# Mutations in a minibinder designed against tail completion protein gp17

Target, gp17 of *Wohlfahrtiimonas chitiniclastica*: MNQLIFNLFYQDDELKKLLTHKGMPQIFSGGLAPLDGALPYVTWQIISKVPTQTMGNQTKNNRSRIQFDIYSSDERQALQIQKLFNQRLERIGYVLRSAGPMREPETKHYRISQDVSFITGDLYE

Starting design, a 91-residue minibinder: SLEALLEVAEYMIKYFKKRVKRYGYVDKDQLFINLHFLGFELKKAGVSKELRKQILRDVHITIMSLAGKESLEEIEREADRTVDIISRLQN

Predicted starting complex, target first:
Amino acid sequence: MNQLIFNLFYQDDELKKLLTHKGMPQIFSGGLAPLDGALPYVTWQIISKVPTQTMGNQTKNNRSRIQFDIYSSDERQALQIQKLFNQRLERIGYVLRSAGPMREPETKHYRISQDVSFITGDLYE
Amino acid sequence: SLEALLEVAEYMIKYFKKRVKRYGYVDKDQLFINLHFLGFELKKAGVSKELRKQILRDVHITIMSLAGKESLEEIEREADRTVDIISRLQN
Repeated sequence: MNQLIFNLFYQDDELKKLLTHKGMPQIFSGGLAPLDGALPYVTWQIISKVPTQTMGNQTKNNRSRIQFDIYSSDERQALQIQKLFNQRLERIGYVLRSAGPMREPETKHYRISQDVSFITGDLYE
Repeated sequence: SLEALLEVAEYMIKYFKKRVKRYGYVDKDQLFINLHFLGFELKKAGVSKELRKQILRDVHITIMSLAGKESLEEIEREADRTVDIISRLQN
């Protein structure tokens, strides 16, 4: 999973530029925001892993559902990150749902939430 | 440049120090992703494989020591495993 997340963002120069702060990637596991308050950032978390539907033989593949949340102080920037992210995702999986941009009531930041499905194992082998 | 990337490493250490102070632990998945990014940037800057491994190892040990939950020997073993994995991914 860490390799998939890294490759999703590192191989796109525009995403890397948008999601780098002081040389550190603004991609955070476990749904936790950066403590320095830097924007924009993306959080990711695994929602589920299930064997593939083709179960005639022993499967070595799982269908993973991952929630990605995009945060920005600027609605246009959040939409830009979503567009670039979806362009990369179309090669390896598909978006199951998308919500937002929503303005978070406490922080006033924009959030886009997406669940993405892809097959683990096929991406590494 | 190497100097700029060493400043990135120092910023990373400060970031994890804040997280340990707030939450009491180091997120190892986040540490791996950040070290992986740093390692690739060091490679792009022309830093030798041995020096990249040493830098990543030192940063890993420094950060994991912040939590104070593992012995130095355990932290060193984990750092060596992490650096080896990252080194293979860079090939």

The site on the target comprised a helical face (including Asn2, Gln3, Phe6, Tyr10 and Lys16), strand residues Ile27 to Ser29 and Trp44, and loops spanning Thr20 to Pro25 and Leu32 to Asp36. Binder helix 1 lay along the loops, while helix 2 met the helical face and the strands. All structures and binding effects described here were computed, not observed experimentally. Each candidate was compared with its parent, the best design at that point.

## I33E

Binder Ile33, in helix 2, rested against target Asn2 and Trp44. Relative to the parent, I33E was predicted to bind about the same, and it was not kept. The glutamate touched target Ile5 instead, and binder Glu41 lost its hydrogen bond to target Tyr10. The contacts did not explain why this was tolerated.

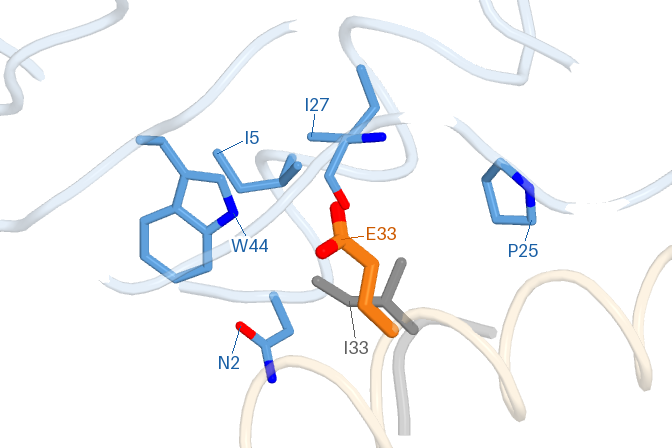
I33E beside target Asn2, Ile5 and Trp44, with the old side chain in gray, the new one in orange and target residues in blue. Dashes in these pictures mark polar contacts in a single prediction; some don't hold up in repeat predictions, and the text doesn't count them.

## F40M

Binder Phe40, in helix 2, lay against target Phe6 and Tyr10. Modeling suggested that the binder gained affinity upon F40M, and this candidate became the parent. Methionine kept both partners, and binder Phe37 reached target Thr20, although binder Glu41 lost its salt bridge to target Lys16. A flexible nonpolar chain may fit these aromatic residues better than a rigid ring.

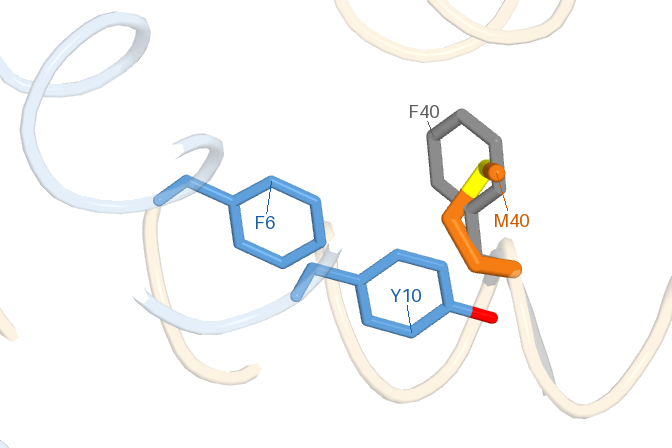
F40M with target Phe6 and Tyr10.

## H36Y

Binder His36, in helix 2, contacted target Phe6. H36Y was computed to be a neutral change and was not retained. Tyrosine met the same residue, suggesting that one ring simply stood in for the other.

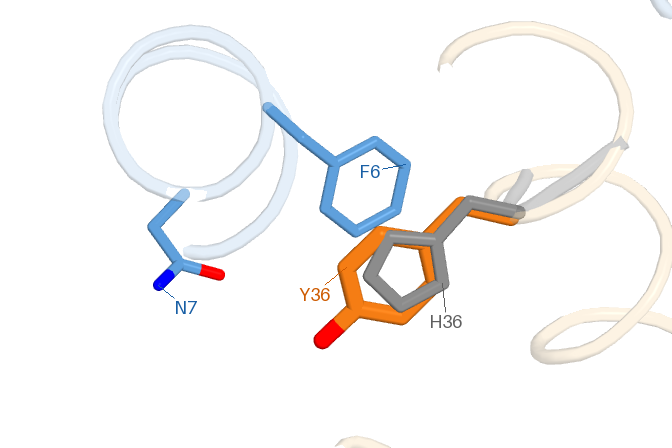
H36Y with target Phe6 and Asn7.

## D29M

Binder Asp29, early in helix 2, hydrogen-bonded to target Asn2 and touched target Trp44. With D29M in place, the target was predicted to be engaged about as well as by the parent, which stayed unchanged. Methionine kept both neighbors without the hydrogen bond, so that bond may have contributed little.

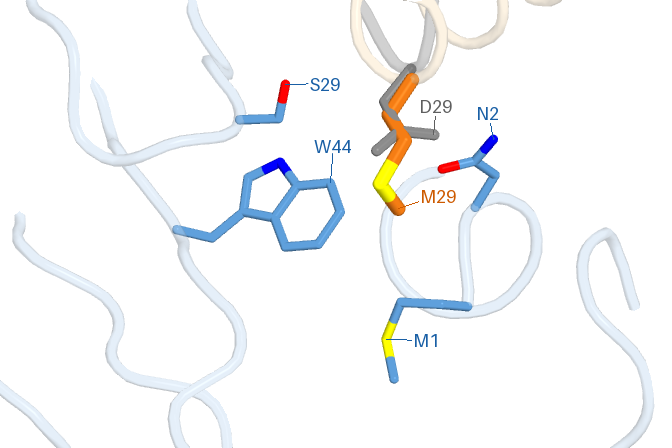
D29M with target Asn2, Ser29 and Trp44.

## F37Q

Binder Phe37, in helix 2, sat among target Phe6, Phe9, Tyr10, Thr20 and Pro25. In terms of predicted binding, F37Q was a large step backward, and it was discarded. Glutamine no longer reached target Phe9 or Thr20. Its smaller, polar side chain probably filled this mostly hydrophobic pocket poorly and was costly to remove from water.

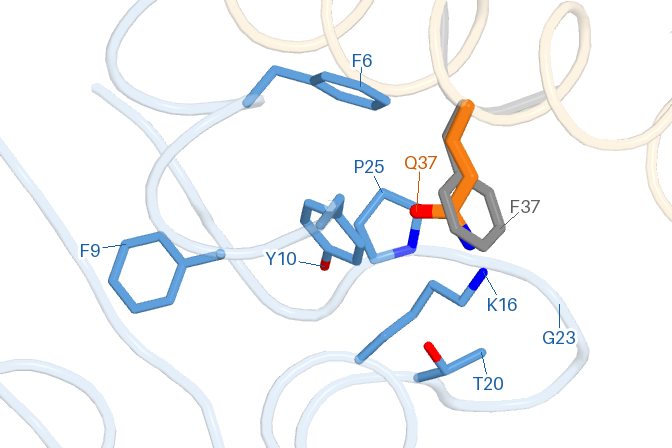
F37Q with target Phe6, Phe9, Tyr10, Thr20 and Pro25.

## Y11D

Binder Tyr11, in helix 1, leaned on target Lys22 and Met24 and hydrogen-bonded to target Asp36. Relative to the parent, Y11D was expected to bind worse, so tyrosine stayed. Aspartate made no lasting contact with the target. It was probably too short, and its charge may have been unfavorable near target Asp36.

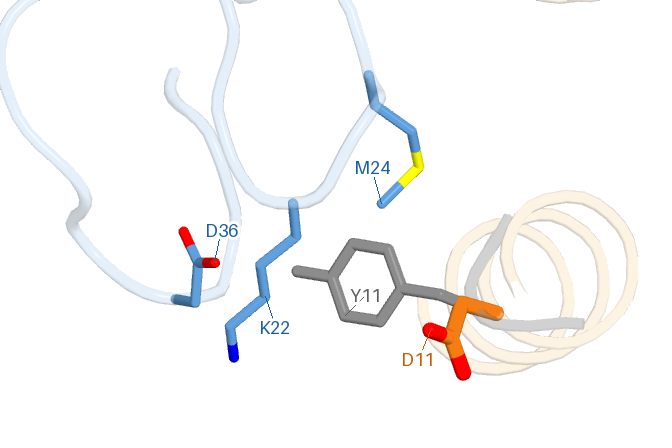
Y11D with target Lys22, Met24 and Asp36.

## D29I

This mutation placed a branched hydrocarbon where binder Asp29 had met target Asn2 and Trp44. Modeling suggested that the binder retained its affinity, and the parent stood. Isoleucine gave up target Asn2 and lay against target Ser29 and Trp44, apparently an even exchange.

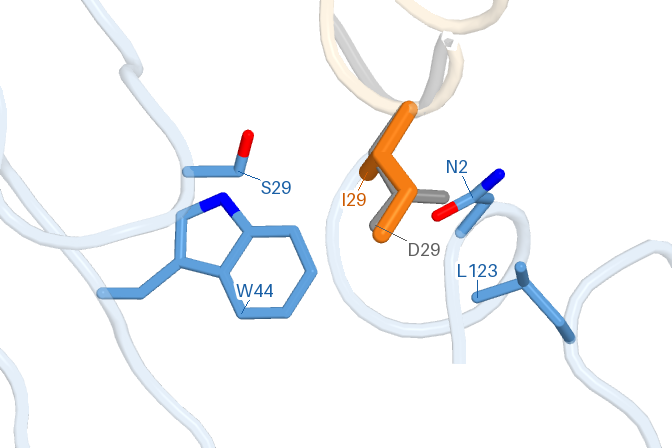
D29I with target Asn2, Ser29 and Trp44.

## M40H

Binder Met40 spanned target Phe6 and Tyr10. M40H gave a weaker predicted binder and was dropped. Histidine touched only target Phe6, and binder Phe37 lost its contact with target Thr20. Being rigid and more polar, histidine probably suited the aromatic surface less well than methionine.

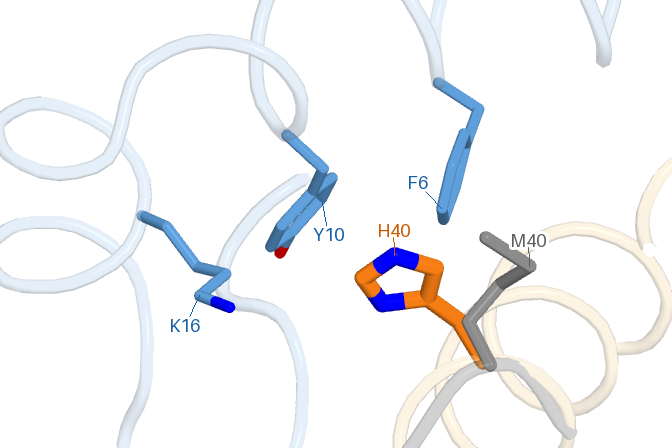
M40H with target Phe6, Tyr10 and Lys16.

## H36K

Lysine replaced binder His36, the neighbor of target Phe6. With H36K in place, the modeled binder engaged the target about as well as the parent, and histidine was kept. Lysine also rested on target Phe6, presumably through its hydrocarbon stem, so a ring did not seem necessary here.

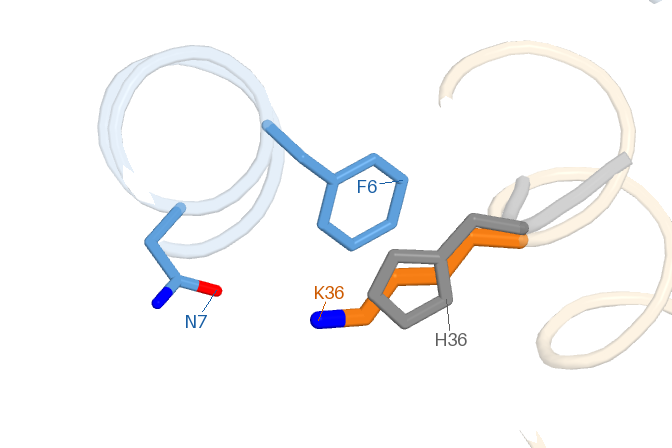
H36K with target Phe6 and Asn7.

## R22A+L89P

Binder Arg22, in helix 1, only grazed target Leu35, while binder Leu89, in helix 4, touched target Gln3. In terms of predicted binding, R22A+L89P was neither a gain nor a loss, and the pair was not carried forward. Neither new residue held a stable contact with the target, suggesting that both positions were peripheral. Proline usually disrupts helices but may have been tolerated so near the chain's end.

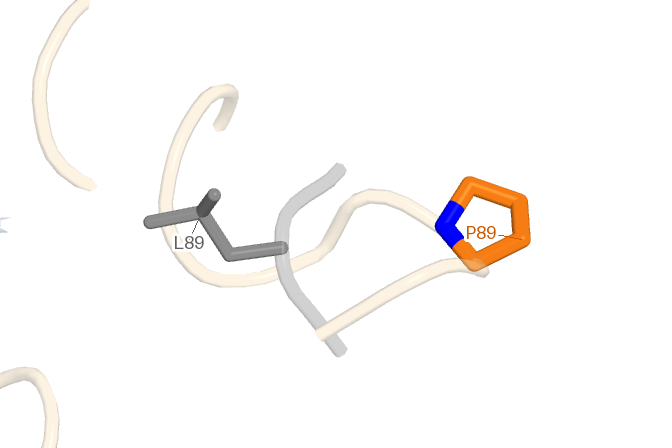
L89P, with the old binder laid onto the new pose and no target residue close enough to draw.

## D29Q+K44Q

Binder Asp29 contacted target Asn2 and Trp44, and binder Lys44, also in helix 2, lay near the positive charge of target Lys16. Relative to the parent, D29Q+K44Q was predicted to bind similarly, and it was set aside. Binder Gln29 touched target Ser29, binder Gln44 hydrogen-bonded to target Tyr10, and binder Glu41 regained its salt bridge to target Lys16. These changes either mattered little or offset one another.

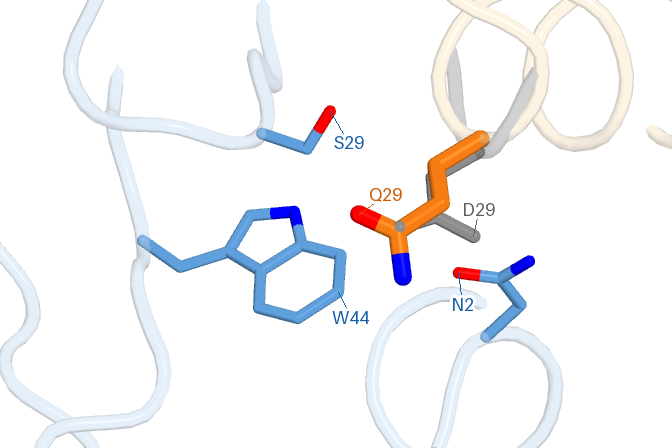
D29Q with target Asn2, Ser29 and Trp44.

## D29K

D29K reversed the charge of the binder residue next to target Asn2 and Trp44. Modeling indicated essentially unchanged affinity, and the parent remained. Lysine traded those partners for target Ser29. The position appeared to have no strong charge preference.

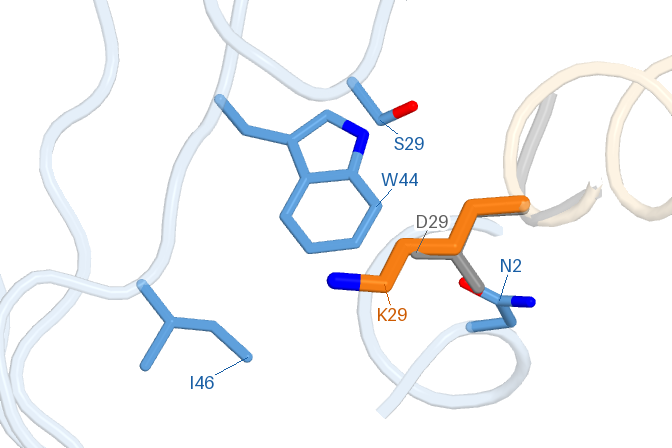
D29K with target Asn2, Ser29, Trp44 and Ile46.

## V8T

Binder Val8, in helix 1, lay against target Gly23. V8T was predicted to be neutral and was not adopted. Threonine preserved the contact, probably because it has nearly the same branched shape as valine.

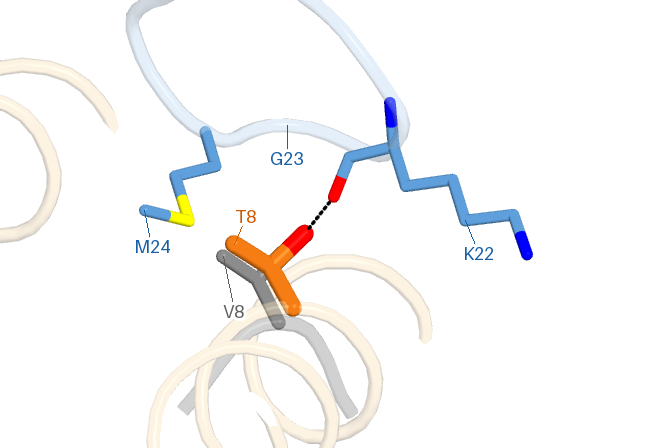
V8T with target Lys22, Gly23 and Met24.

## F32W

Binder Phe32, in helix 2, touched target Asn2. With F32W in place, the target was predicted to be engaged better, and this candidate became the parent. Tryptophan covered both target Asn2 and Gln3, and binder Tyr15 gained a hydrogen bond to the backbone of target Leu35. That bond had also appeared with the neutral H36Y, so the wider reach of the indole ring was the likelier cause.

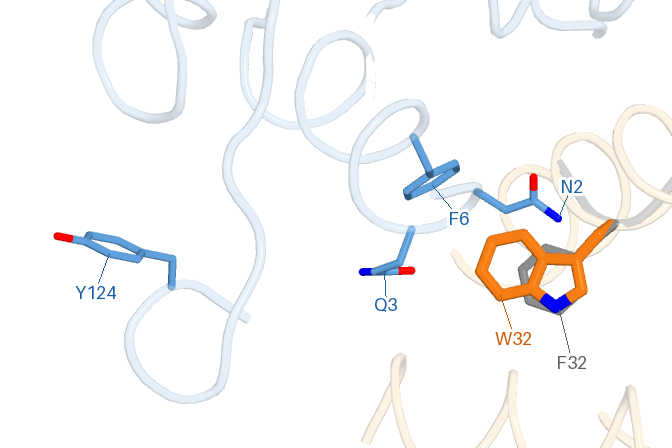
F32W with target Asn2, Gln3, Phe6 and Tyr124.

## H36W

In this parent, binder His36 hydrogen-bonded to target Gln3 besides touching target Phe6. In terms of computed binding, H36W fell far behind the parent and was rejected. Tryptophan kept the Phe6 contact but lost the hydrogen bond. Tyrosine and lysine had been tolerated in the earlier parent, so bulk may also have mattered, particularly with binder Trp32 now one helical turn away.

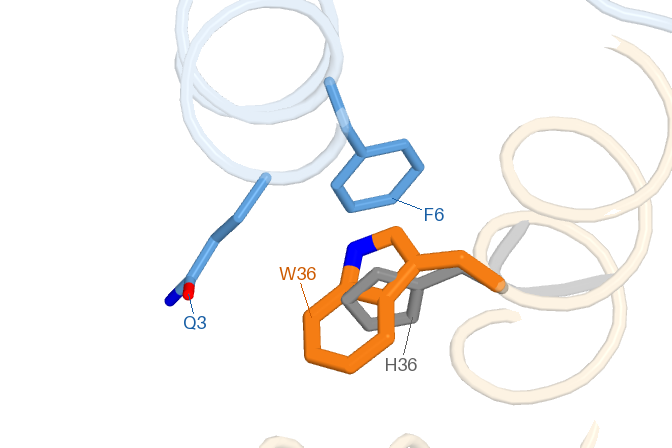
H36W with target Gln3 and Phe6.

## D29N+H36D

Binder Asp29 and His36 hydrogen-bonded to target Asn2 and Gln3, respectively, and also touched target Trp44 and Phe6. Relative to the parent, D29N+H36D was expected to bind about equally, and neither mutation was kept. Both new residues reproduced the old contacts, hydrogen bonds included. This plausibly preserved the fit, although binder Trp32 no longer touched target Gln3.

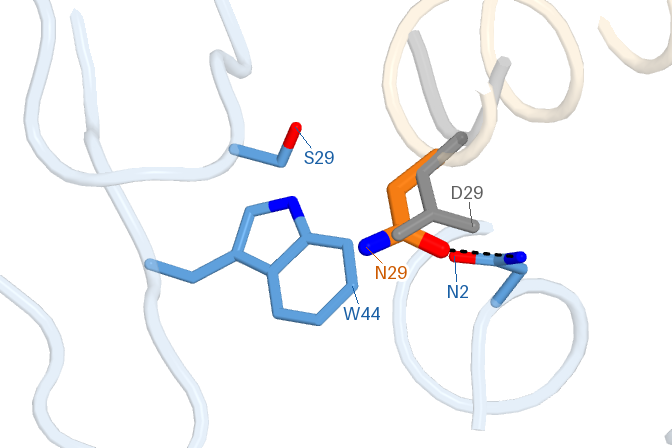
D29N with target Asn2, Ser29 and Trp44.

## D29K+E41Y

Binder Asp29 met target Asn2 and Trp44, while binder Glu41, farther along helix 2, hydrogen-bonded to target Tyr10. Modeling suggested a large loss of affinity upon D29K+E41Y, and the pair was discarded. Binder Lys29 kept both neighbors without a hydrogen bond, and binder Tyr41 merely brushed target Lys16. Binder Phe37 also lost contact with target Phe9, as did binder Met40 with target Tyr10.

D29K alone had been neutral in an earlier parent, which pointed to E41Y. Because the hydrogen bond to target Tyr10 had been lost without penalty in I33E, disturbed packing around the larger ring seemed the better explanation.

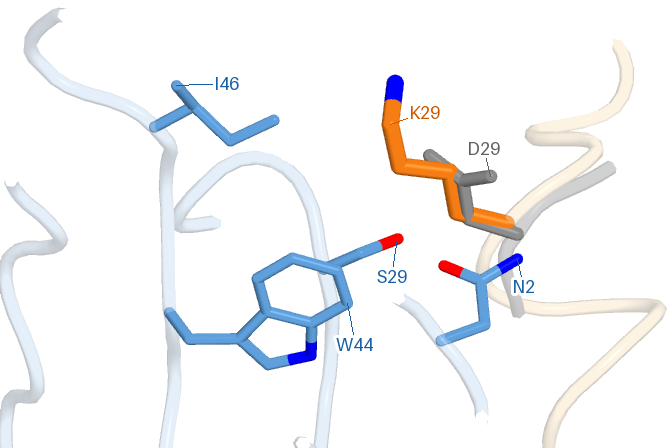
D29K with target Asn2, Ser29, Trp44 and Ile46.

## M12Y+Y15W

In helix 1, binder Met12 made only marginal contact with target Met24. Binder Tyr15 rested on target Met24 and Phe28 and hydrogen-bonded to the backbone of target Leu35. M12Y+Y15W gave a better predicted binder, and both mutations were kept.

Binder Tyr12 lay along target Gly23, Met24 and Pro25 and hydrogen-bonded to the Gly23 backbone. Binder Trp15 lacked the bond to target Leu35 but covered target Met24, Phe28 and Pro34. The larger aromatic surfaces probably fitted the loops more fully, though neither mutation was examined alone.

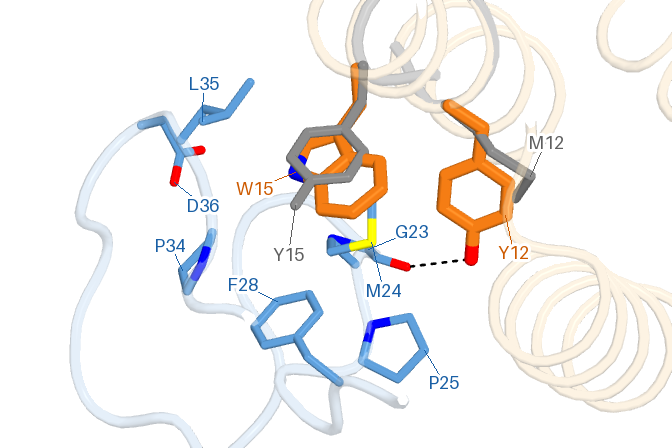
M12Y+Y15W with target Gly23, Met24, Pro25, Phe28 and Pro34.

## M12Y+Y15W+F32W+F40M in the complex

The best design overall carried these four mutations. It was predicted to bind far better than the starting design, and its interface was modeled with confidence.

Final sequence: SLEALLEVAEYYIKWFKKRVKRYGYVDKDQLWINLHFLGMELKKAGVSKELRKQILRDVHITIMSLAGKESLEEIEREADRTVDIISRLQN

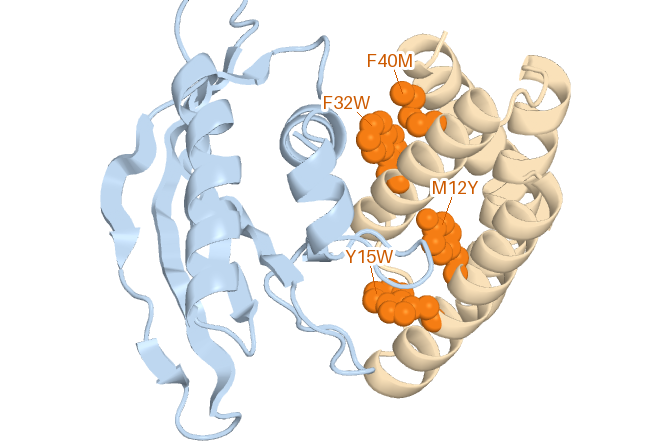
The whole final complex, with the target in pale blue, the binder in pale orange and side chains that differ from the start as orange spheres.

## What the predictions favored

On binder helix 2, the predictions favored hydrophobic side chains against the target's aromatic face: phenylalanine at position 37 in the pocket around target Phe6, Phe9, Tyr10 and Pro25, and flexible methionine at position 40. Tryptophan at binder position 32 added coverage of target Asn2 and Gln3. On helix 1, they favored aromatic residues along the target loops, namely binder Tyr11 and the Tyr12 and Trp15 pair. Binder Arg19, Asp27 and Gln30 formed hydrogen bonds to the target in both the starting and final models but were never varied.

Binder position 29 accepted nonpolar, polar and charged residues, and the mutations tried at positions 8, 22, 33, 44 and 89 left predicted binding about level. The models argued against polar replacements such as glutamine at binder position 37 or histidine at 40, a short acid at 11, tryptophan at the otherwise tolerant position 36, and probably tyrosine in place of binder Glu41.